Researcher: How does a minibinder hold a surface where exposed hydrophobic side chains sit beside acidic residues and backbone groups that need hydrogen-bond partners? That is the problem posed by this site on an HTH lysR-type domain-containing protein from Gammaproteobacteria.

The target sequence is: MNKLRHMSLFAHIVESGSITAAAQSLDLSKSVVSQHLKSLEQDLGVTLLKRTTRRQSLTFAGKAFYEQCKVLNQTAQHAWHEAQ

The starting binder is: SRRSRRRRYRRIRRAFEDLLRDHKDEFVSALRRNKGNPKAIRRVLRLFYRGAINQNPGLLSDDDDDDDDDDDDADDDFEDTADMMLRLIRAAA

The predicted pose of the binder on its target:
């Protein structure tokens, strides 16, 4: 489901500290990562991440949504680890 | 119980009043962005409701609510809160 991929990507962006860092970690272009983020924001109807000229910060909605995405990522990582 | 639900409602209301104090422009902008789309408005309200809960750990403090007429489903608390959230933002506008 595209929503799960978008949520996982958003959590990676937050944990990486920037769109650029997340793109490097995932071996994707910054443009592709930004496009996925915009798609997620459009689906939710909110802005999750404010970008300034130097750095990014979470909006209130972004922090709230990240808490849900963090749980999803942790559960998936735990399940993968337990299967080994 | 009715007393437990009233207490929880007041805690949630206070948390949302704090949210409006600090994040009104973002919340109002999100509502305006989605004007005319009831499903999107509901998603925005739910997300901000969740954000207020996250900032105030213990608002939904437990699931030890065993009242016979009480349903501690998160949807019930959100439904009770959504109308209040809309009234508060209208008053603040």
């Amino acid at each position: 489901m595209n929503k799960l991929r978008h949520m996982s990507l958003f959590a990676h962006i937050v944990e990486s500290g920037s769109i650029t860092a997340a793109a490097q970690s995932l071996d994707l272009s910054k443009s592709v990562v930004s496009q996925h983020l915009k798609s997620l924001e459009q689906d939710l109807g909110v802005t999750l991440l404010k970008r300034t000229t130097r750095r990014q910060s979470l909006t209130f909605a972004g922090k709230a949504f990240y808490e849900q995405c963090k749980v999803l990522n942790q559960t998936a990582q735990h399940a993968w680890h337990e299967a080994q | 119980s009715r007393r437990s639900r009233r207490r929880r409602y007041r805690r949630i209301r206070r948390a949302f009043e704090d949210l409006l104090r600090d994040h009104k422009d973002e919340f109002v902008s999100a509502l305006r962005r989605n004007k005319g789309n009831p499903k999107a408005i509901r998603r925005v309200l739910r997300l901000f409701y969740r954000g207020a809960i996250n900032q105030n750990p213990g608002l939904l403090s437990d699931d030890d609510d065993d009242d016979d007429d009480d349903d501690d489903d998160a949807d019930d608390d959100f439904e009770d809160t959504a109308d209040m959230m809309l009234r508060l933002i209208r008053a603040a506008a």

Modeller: All the structures and binding effects here are computed, and none is measured. The binder meets the target with two helices. From the first, L19 and H23 lie against target F60, while E26 hydrogen-bonds to the backbone of target F60 and A61. Binder R33 and N34 reach the target loop from G45 to T47. From the second helix, L47 covers target V46, A61, A64 and F65, and F48 and Q55 also touch target F60. I compare each candidate with the best design so far.

Researcher: Might V44Y be expected to bind the target more poorly?

Modeller: Yes, far poorer binding is expected. Binder V44, in the second helix, only grazes target L44, G45 and V46. Tyrosine rests against V46 and binder R33 gains a bond to the target E41 backbone, but binder Q55 leaves target F60. These contacts hardly explain such a drop; perhaps the ring is too bulky.

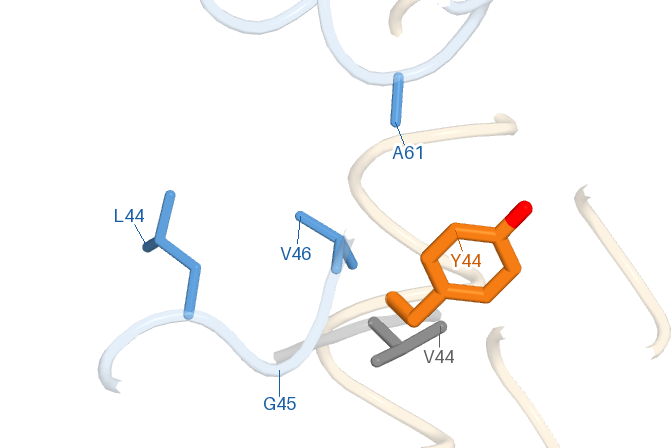
V44Y near target L44, G45, V46 and A61, with the old side chain gray, the new one orange and target residues blue. In every panel, a dashed line is a polar contact in that particular model; the text follows the consensus of the predictions, so the two can differ.

Researcher: Can you tell me whether binding gets worse or better with E26M/R43K?

Modeller: Much worse, most likely, with no reliable binding arrangement predicted. Methionine cannot reproduce the backbone bonds of binder E26, and lysine may not replace binder R43's bond to the target D43 backbone. Either mutation could be responsible.

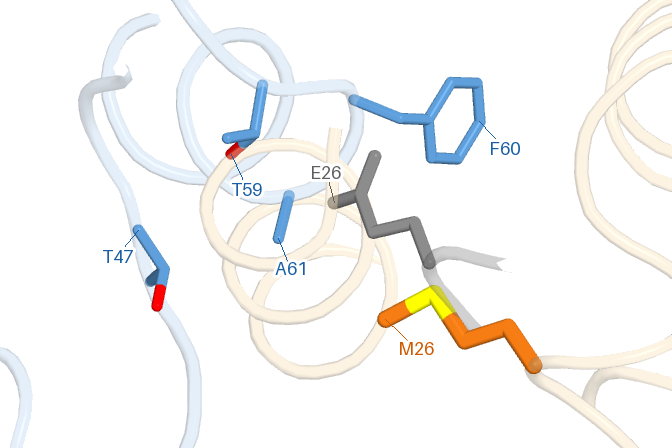
E26M overlaid on the earlier pose, near target T59, F60 and A61.

Researcher: Does R14N favour binding or disfavour it?

Modeller: Neither, the prediction suggests. This first-helix position has no lasting target contact as arginine or asparagine, so its charge seems dispensable. The starting design stays.

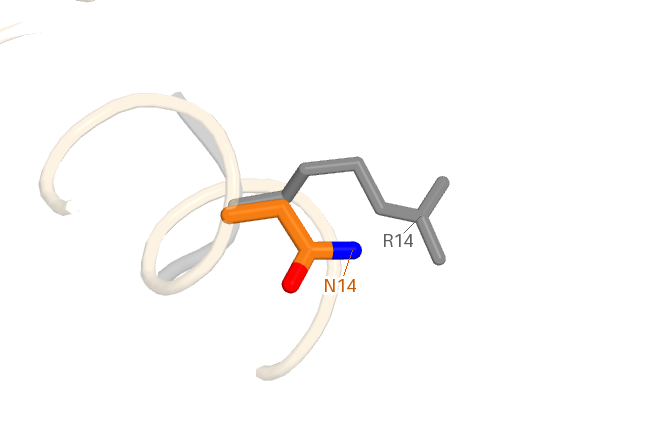
R14N, with no target residue close enough to draw.

Researcher: Before I put Q55F on the order sheet, does it hurt binding?

Modeller: No, it is predicted to be essentially neutral, and is not kept. Glutamine touches target F60, while phenylalanine also reaches K63, A64 and E67. However, binder L47 loses target V46 and binder N54 loses target E67, so gains and losses may cancel.

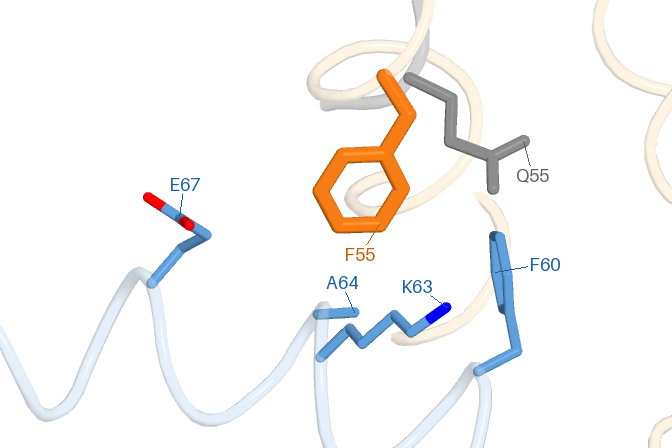
Q55F beside target F60, K63, A64 and E67.

Researcher: Should I expect E26Q/F48S to leave binding intact, or change it?

Modeller: Expect a large change for the worse; the binder finds no dependable placement. Glutamine keeps glutamate's shape but loses the charge that suits backbone NH groups. Serine removes the ring that lies against target F60 and A61. The two effects cannot be separated here.

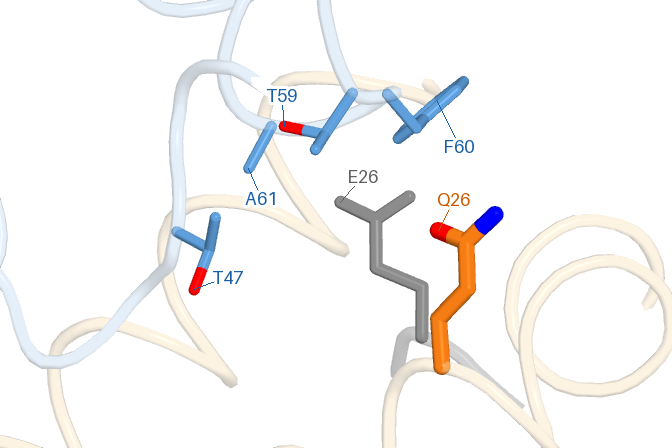
E26Q overlaid on the earlier pose, near target T59, F60 and A61.

Researcher: Might A52D be expected to bind more poorly?

Modeller: Yes, much poorer binding is expected, and no convincing complex forms. Binder A52, in the second helix, just brushes target F60. Aspartate probably puts a charge where nearby hydrophobic groups keep water from it.

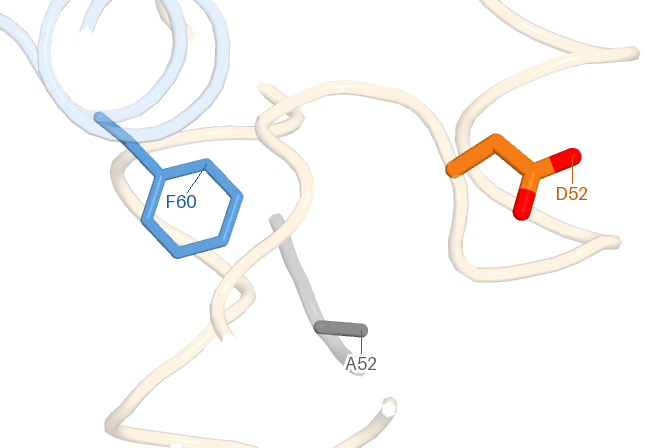
A52D overlaid on the earlier pose, near target F60.

Researcher: Does binding get worse or better with L19H/R50F?

Modeller: Far worse, most likely, with no settled pose in the prediction. Binder L19 gives target F60 a nonpolar neighbour, which the more polar histidine may imitate badly. Binder R50 has no consistent target contact, but its mutation could still contribute.

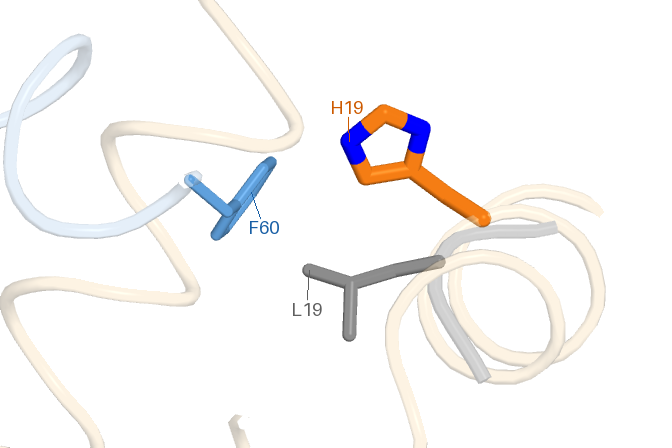
L19H beside target F60.

Researcher: Does E26V favour binding or disfavour it?

Modeller: It is predicted to disfavour it. Valine still touches target T59 but loses F60 and both backbone bonds. Binder F27 picks up target F60 and binder R33 gains backbone bonds, while binder R43 loses its bond and L47 slips off target V46 and A61. This lone mutation suggests that the carboxylate helps anchor the interface.

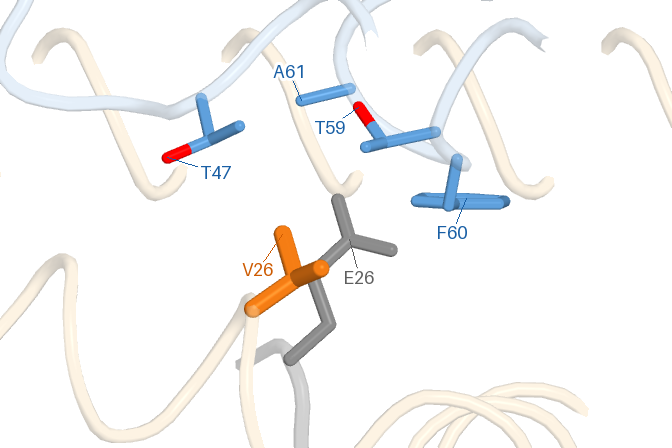
E26V beside target T47, T59, F60 and A61.

Researcher: Before I order N34Y, does it hurt binding?

Modeller: Yes, predicted binding suffers badly, and the binder's position becomes uncertain. Binder N34 sits against target G45 and hydrogen-bonds to its backbone. Glycine lets a small amide come close, whereas tyrosine probably crowds the loop and holds its hydroxyl too far out.

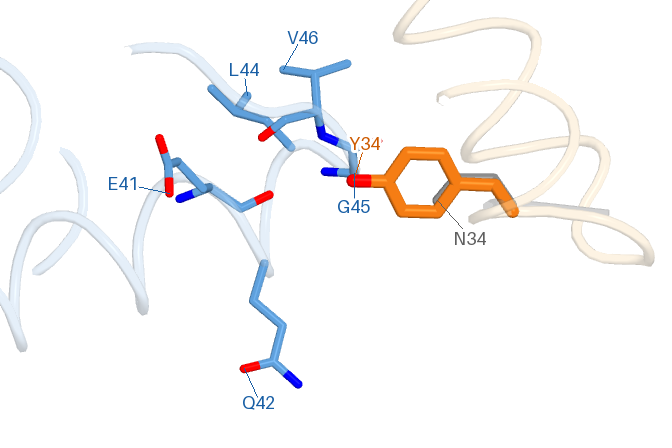
N34Y overlaid on the earlier pose, near target L44, G45 and V46.

Researcher: Should I expect L47R to leave binding intact, or change it?

Modeller: Expect it to change greatly, for the worse, with no trustworthy pose. Leucine fits the nonpolar patch formed by target V46, A61, A64 and F65. Arginine would presumably bury a charge there without a partner.

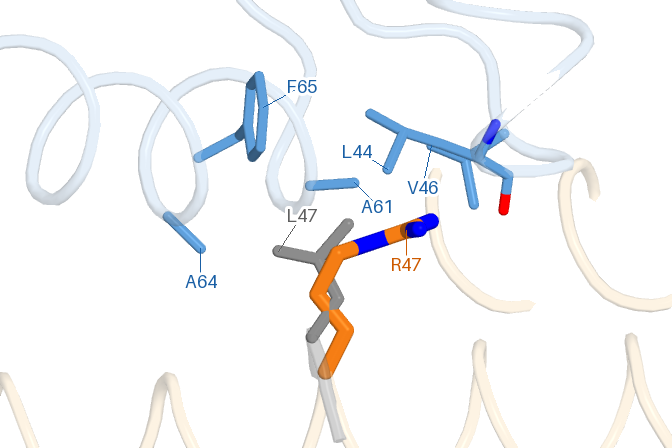
L47R overlaid on the earlier pose, near target V46, A61, A64 and F65.

Researcher: Might V44L be expected to bind more poorly?

Modeller: No, it should bind better by the prediction, and it becomes the best design so far. Leucine settles against target V46, which valine only skims, and binder F27 now meets target F60. That apparently outweighs lost packing between binder N34, L47 and F48 and target G45, V46 and A61, respectively. Tyrosine also reaches V46, so leucine's advantage may be its smaller, flexible, wholly nonpolar side chain.

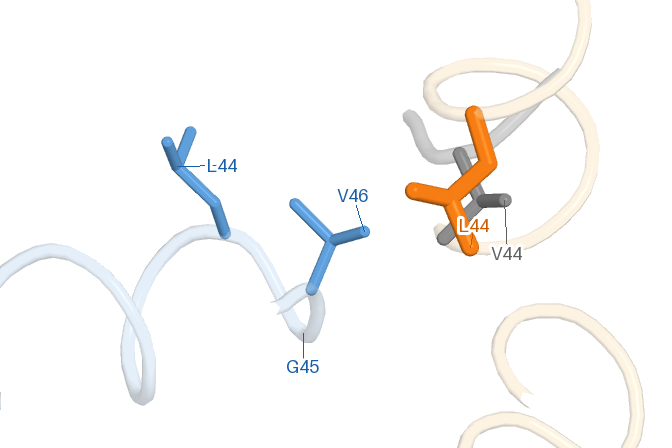
V44L beside target L44, G45 and V46.

Researcher: With V44L in place, does binding get worse or better with F27H/R33Y?

Modeller: Much worse, most likely; the modelling yields no credible complex. Histidine makes binder F27's contact with target F60 more polar. Binder R33, which now bonds to the target E41 backbone and lies along G45 and V46, gives way to a rigid, uncharged ring. Both are plausible causes.

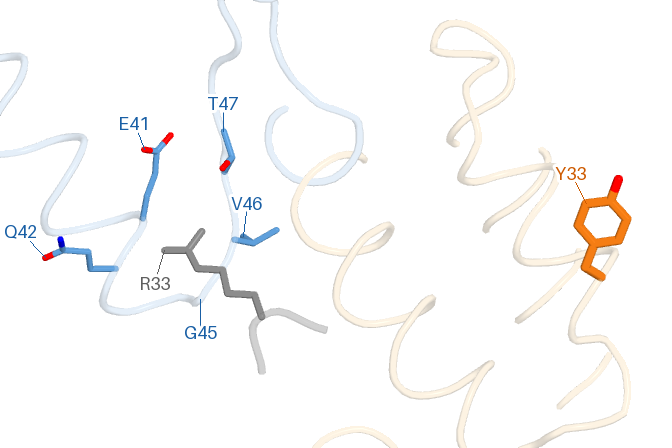
R33Y overlaid on the earlier pose, near target E41, G45 and V46.

Researcher: Does N34Y/Q55W favour binding or disfavour it?

Modeller: The prediction strongly disfavours it, giving no reliable placement. Tyrosine again removes the amide that bonds to target G45, and tryptophan adds bulk beside target F60. N34Y alone is very damaging in the starting design, so this says little about tryptophan.

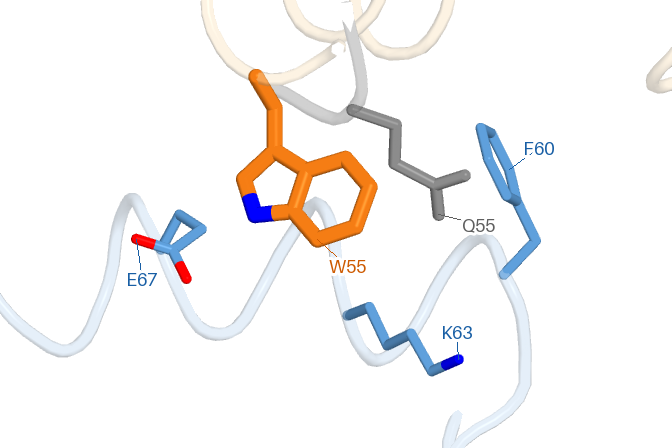
Q55W overlaid on the earlier pose, near target F60, K63 and E67.

Researcher: Before E26L goes on the order sheet, does it hurt binding?

Modeller: Yes, binding is predicted to suffer severely, with no well-defined pose. Like valine, leucine cannot accept hydrogen bonds from the backbone of target F60 and A61. Hydrophobic bulk seems a poor substitute for glutamate here.

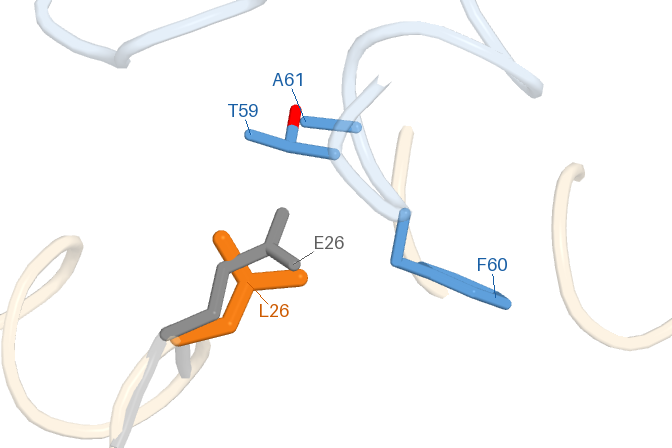
E26L overlaid on the earlier pose, near target T59, F60 and A61.

Researcher: Should I expect L47E/A52G to leave binding intact, or change it?

Modeller: Expect much weaker binding; the binder has no convincing place on the target. Glutamate brings charge to the patch of target A61, A64 and F65, echoing L47R. Glycine removes a light touch on target F60 and may loosen the helix, so the blame could be shared.

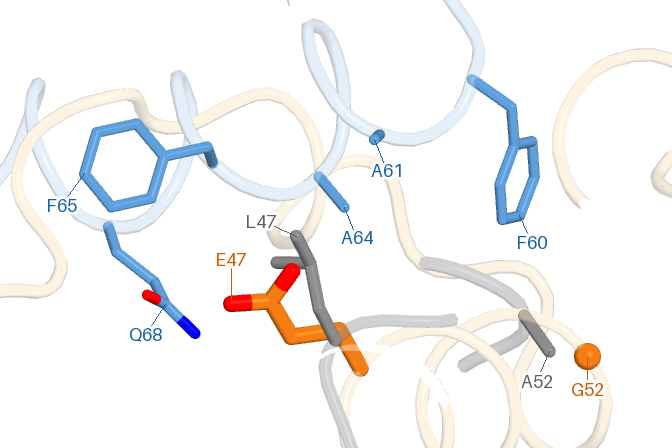
L47E/A52G overlaid on the earlier pose, near target F60, A61, A64 and F65.

Researcher: Might A40K/A52L be expected to bind more poorly?

Modeller: No, better binding is expected, and both mutations join V44L in the best design so far. Binder A40, in the second helix, has no regular target contact, but lysine reaches the backbone of target Q42 and D43. Its positive charge should suit the carbonyls at this acidic helix end. Binder L52 only brushes target F60, as alanine does, and binder N34 regains its packing on target G45. The lysine bonds are an appealing explanation, but neither mutation is assessed alone.

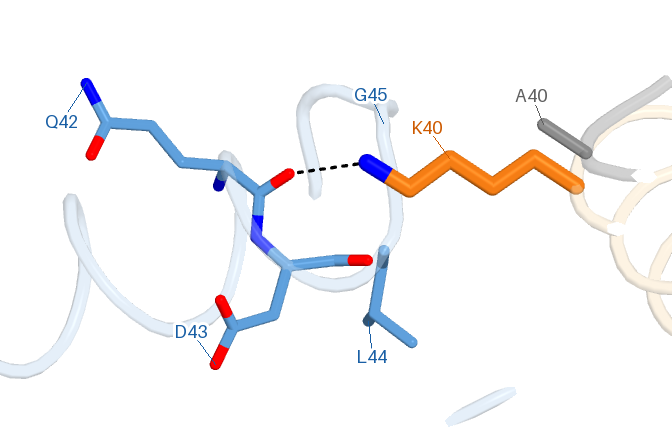
A40K beside target Q42, D43, L44 and G45.

Researcher: Does binding get worse or better with H23N/L44A?

Modeller: Far worse, most likely, and the modelled binder takes a different pose. Binder H23 rests on target F60 and binder L44 on target V46, but neither shorter replacement keeps a stable contact. Removing support at both spots may let the binder shift, though their shares are unknown.

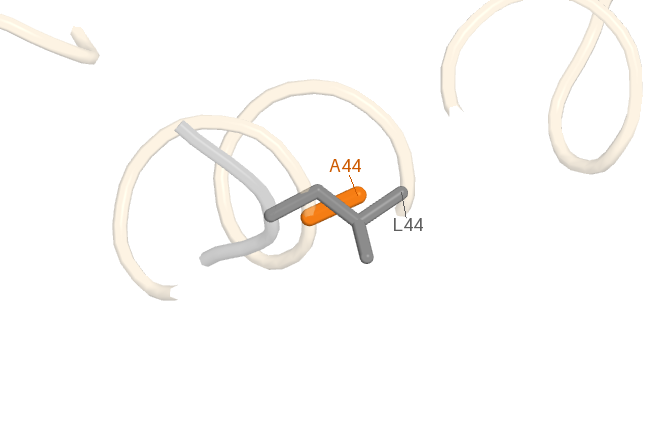
L44A with the old binder overlaid on the new pose, and no target residue close enough to draw.

Researcher: Does N54L/D80E favour binding or disfavour it?

Modeller: Neither, it seems from the prediction, so neither mutation is kept. Binder N54 by now only grazes target A64 and E67. Leucine lies against E67, but a charged neighbour probably offers little hydrophobic reward. Binder position 80, in the third helix, makes no lasting target contact with either acid.

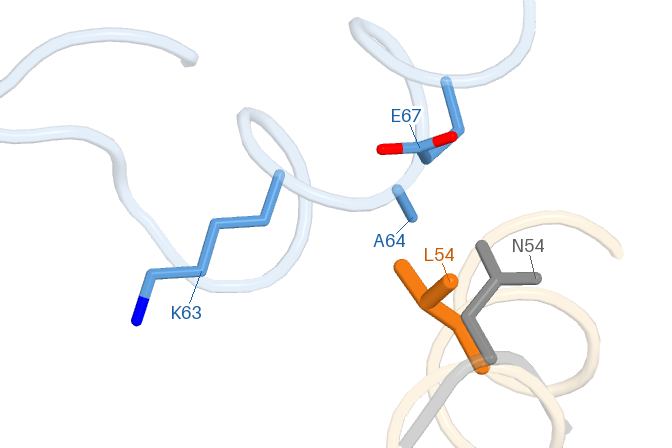
N54L beside target K63, A64 and E67.

Researcher: Before I order H23F/G51M, does it hurt binding?

Modeller: Yes, predicted binding suffers heavily, and no dependable complex emerges. Phenylalanine replaces the histidine against target F60 with a larger, nonpolar ring. Binder G51 lies just within reach of target F60 and A64, where methionine may lack room. Crowding is plausible, but cannot be pinned on either mutation.

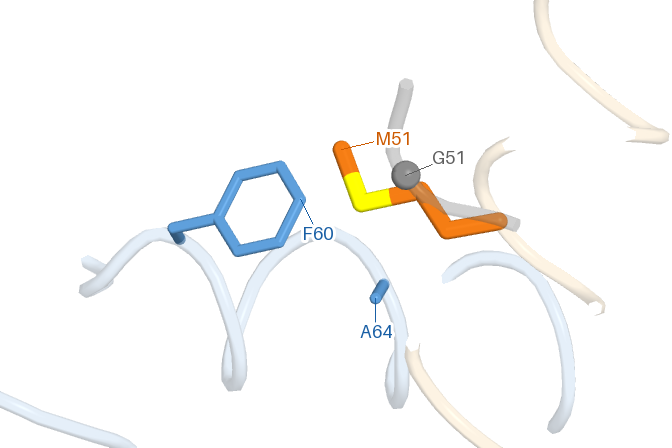
G51M beside target F60 and A64.

Researcher: Which design comes out best overall?

Modeller: The one carrying A40K/V44L/A52L. It is predicted to bind better than the start, and its interface is modelled with confidence.

Its sequence is: SRRSRRRRYRRIRRAFEDLLRDHKDEFVSALRRNKGNPKKIRRLLRLFYRGLINQNPGLLSDDDDDDDDDDDDADDDFEDTADMMLRLIRAAA

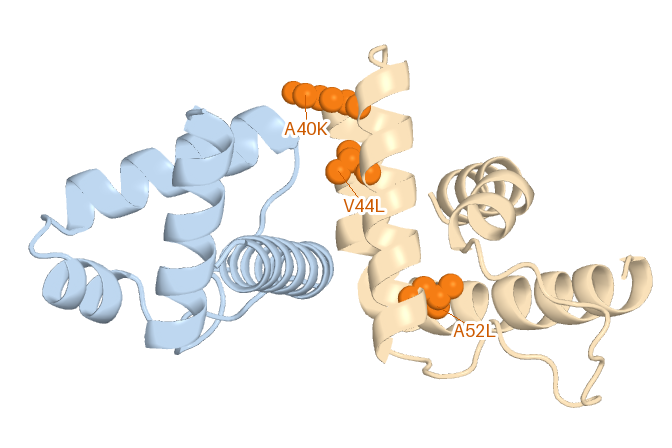
The final complex, with the target pale blue, the binder pale orange and side chains that differ from the start as orange spheres.

Researcher: What does this target want from a binder?

Modeller: The predictions favour a fitted hydrophobic centre bordered by hydrogen bonds to the target backbone. Binder L19, H23, F27, F48 and Q55 surround target F60. Binder L47 covers target A61, A64 and F65, and a medium aliphatic side chain, leucine, suits binder position 44 against target V46.

For the polar contacts, they favour glutamate at binder 26 for target F60 and A61, and a small amide at 34 for target G45. Long basic side chains at binder 33 and 40 reach target E41 to D43, although the evidence for those comes from paired mutations.

They argue against nonpolar replacements at binder 26, tyrosine at 34 or 44, charge at 47 and aspartate at 52, and more tentatively against bulk at 51. Extra hydrophobic contact toward target E67, from binder 54 or 55, brings no predicted gain.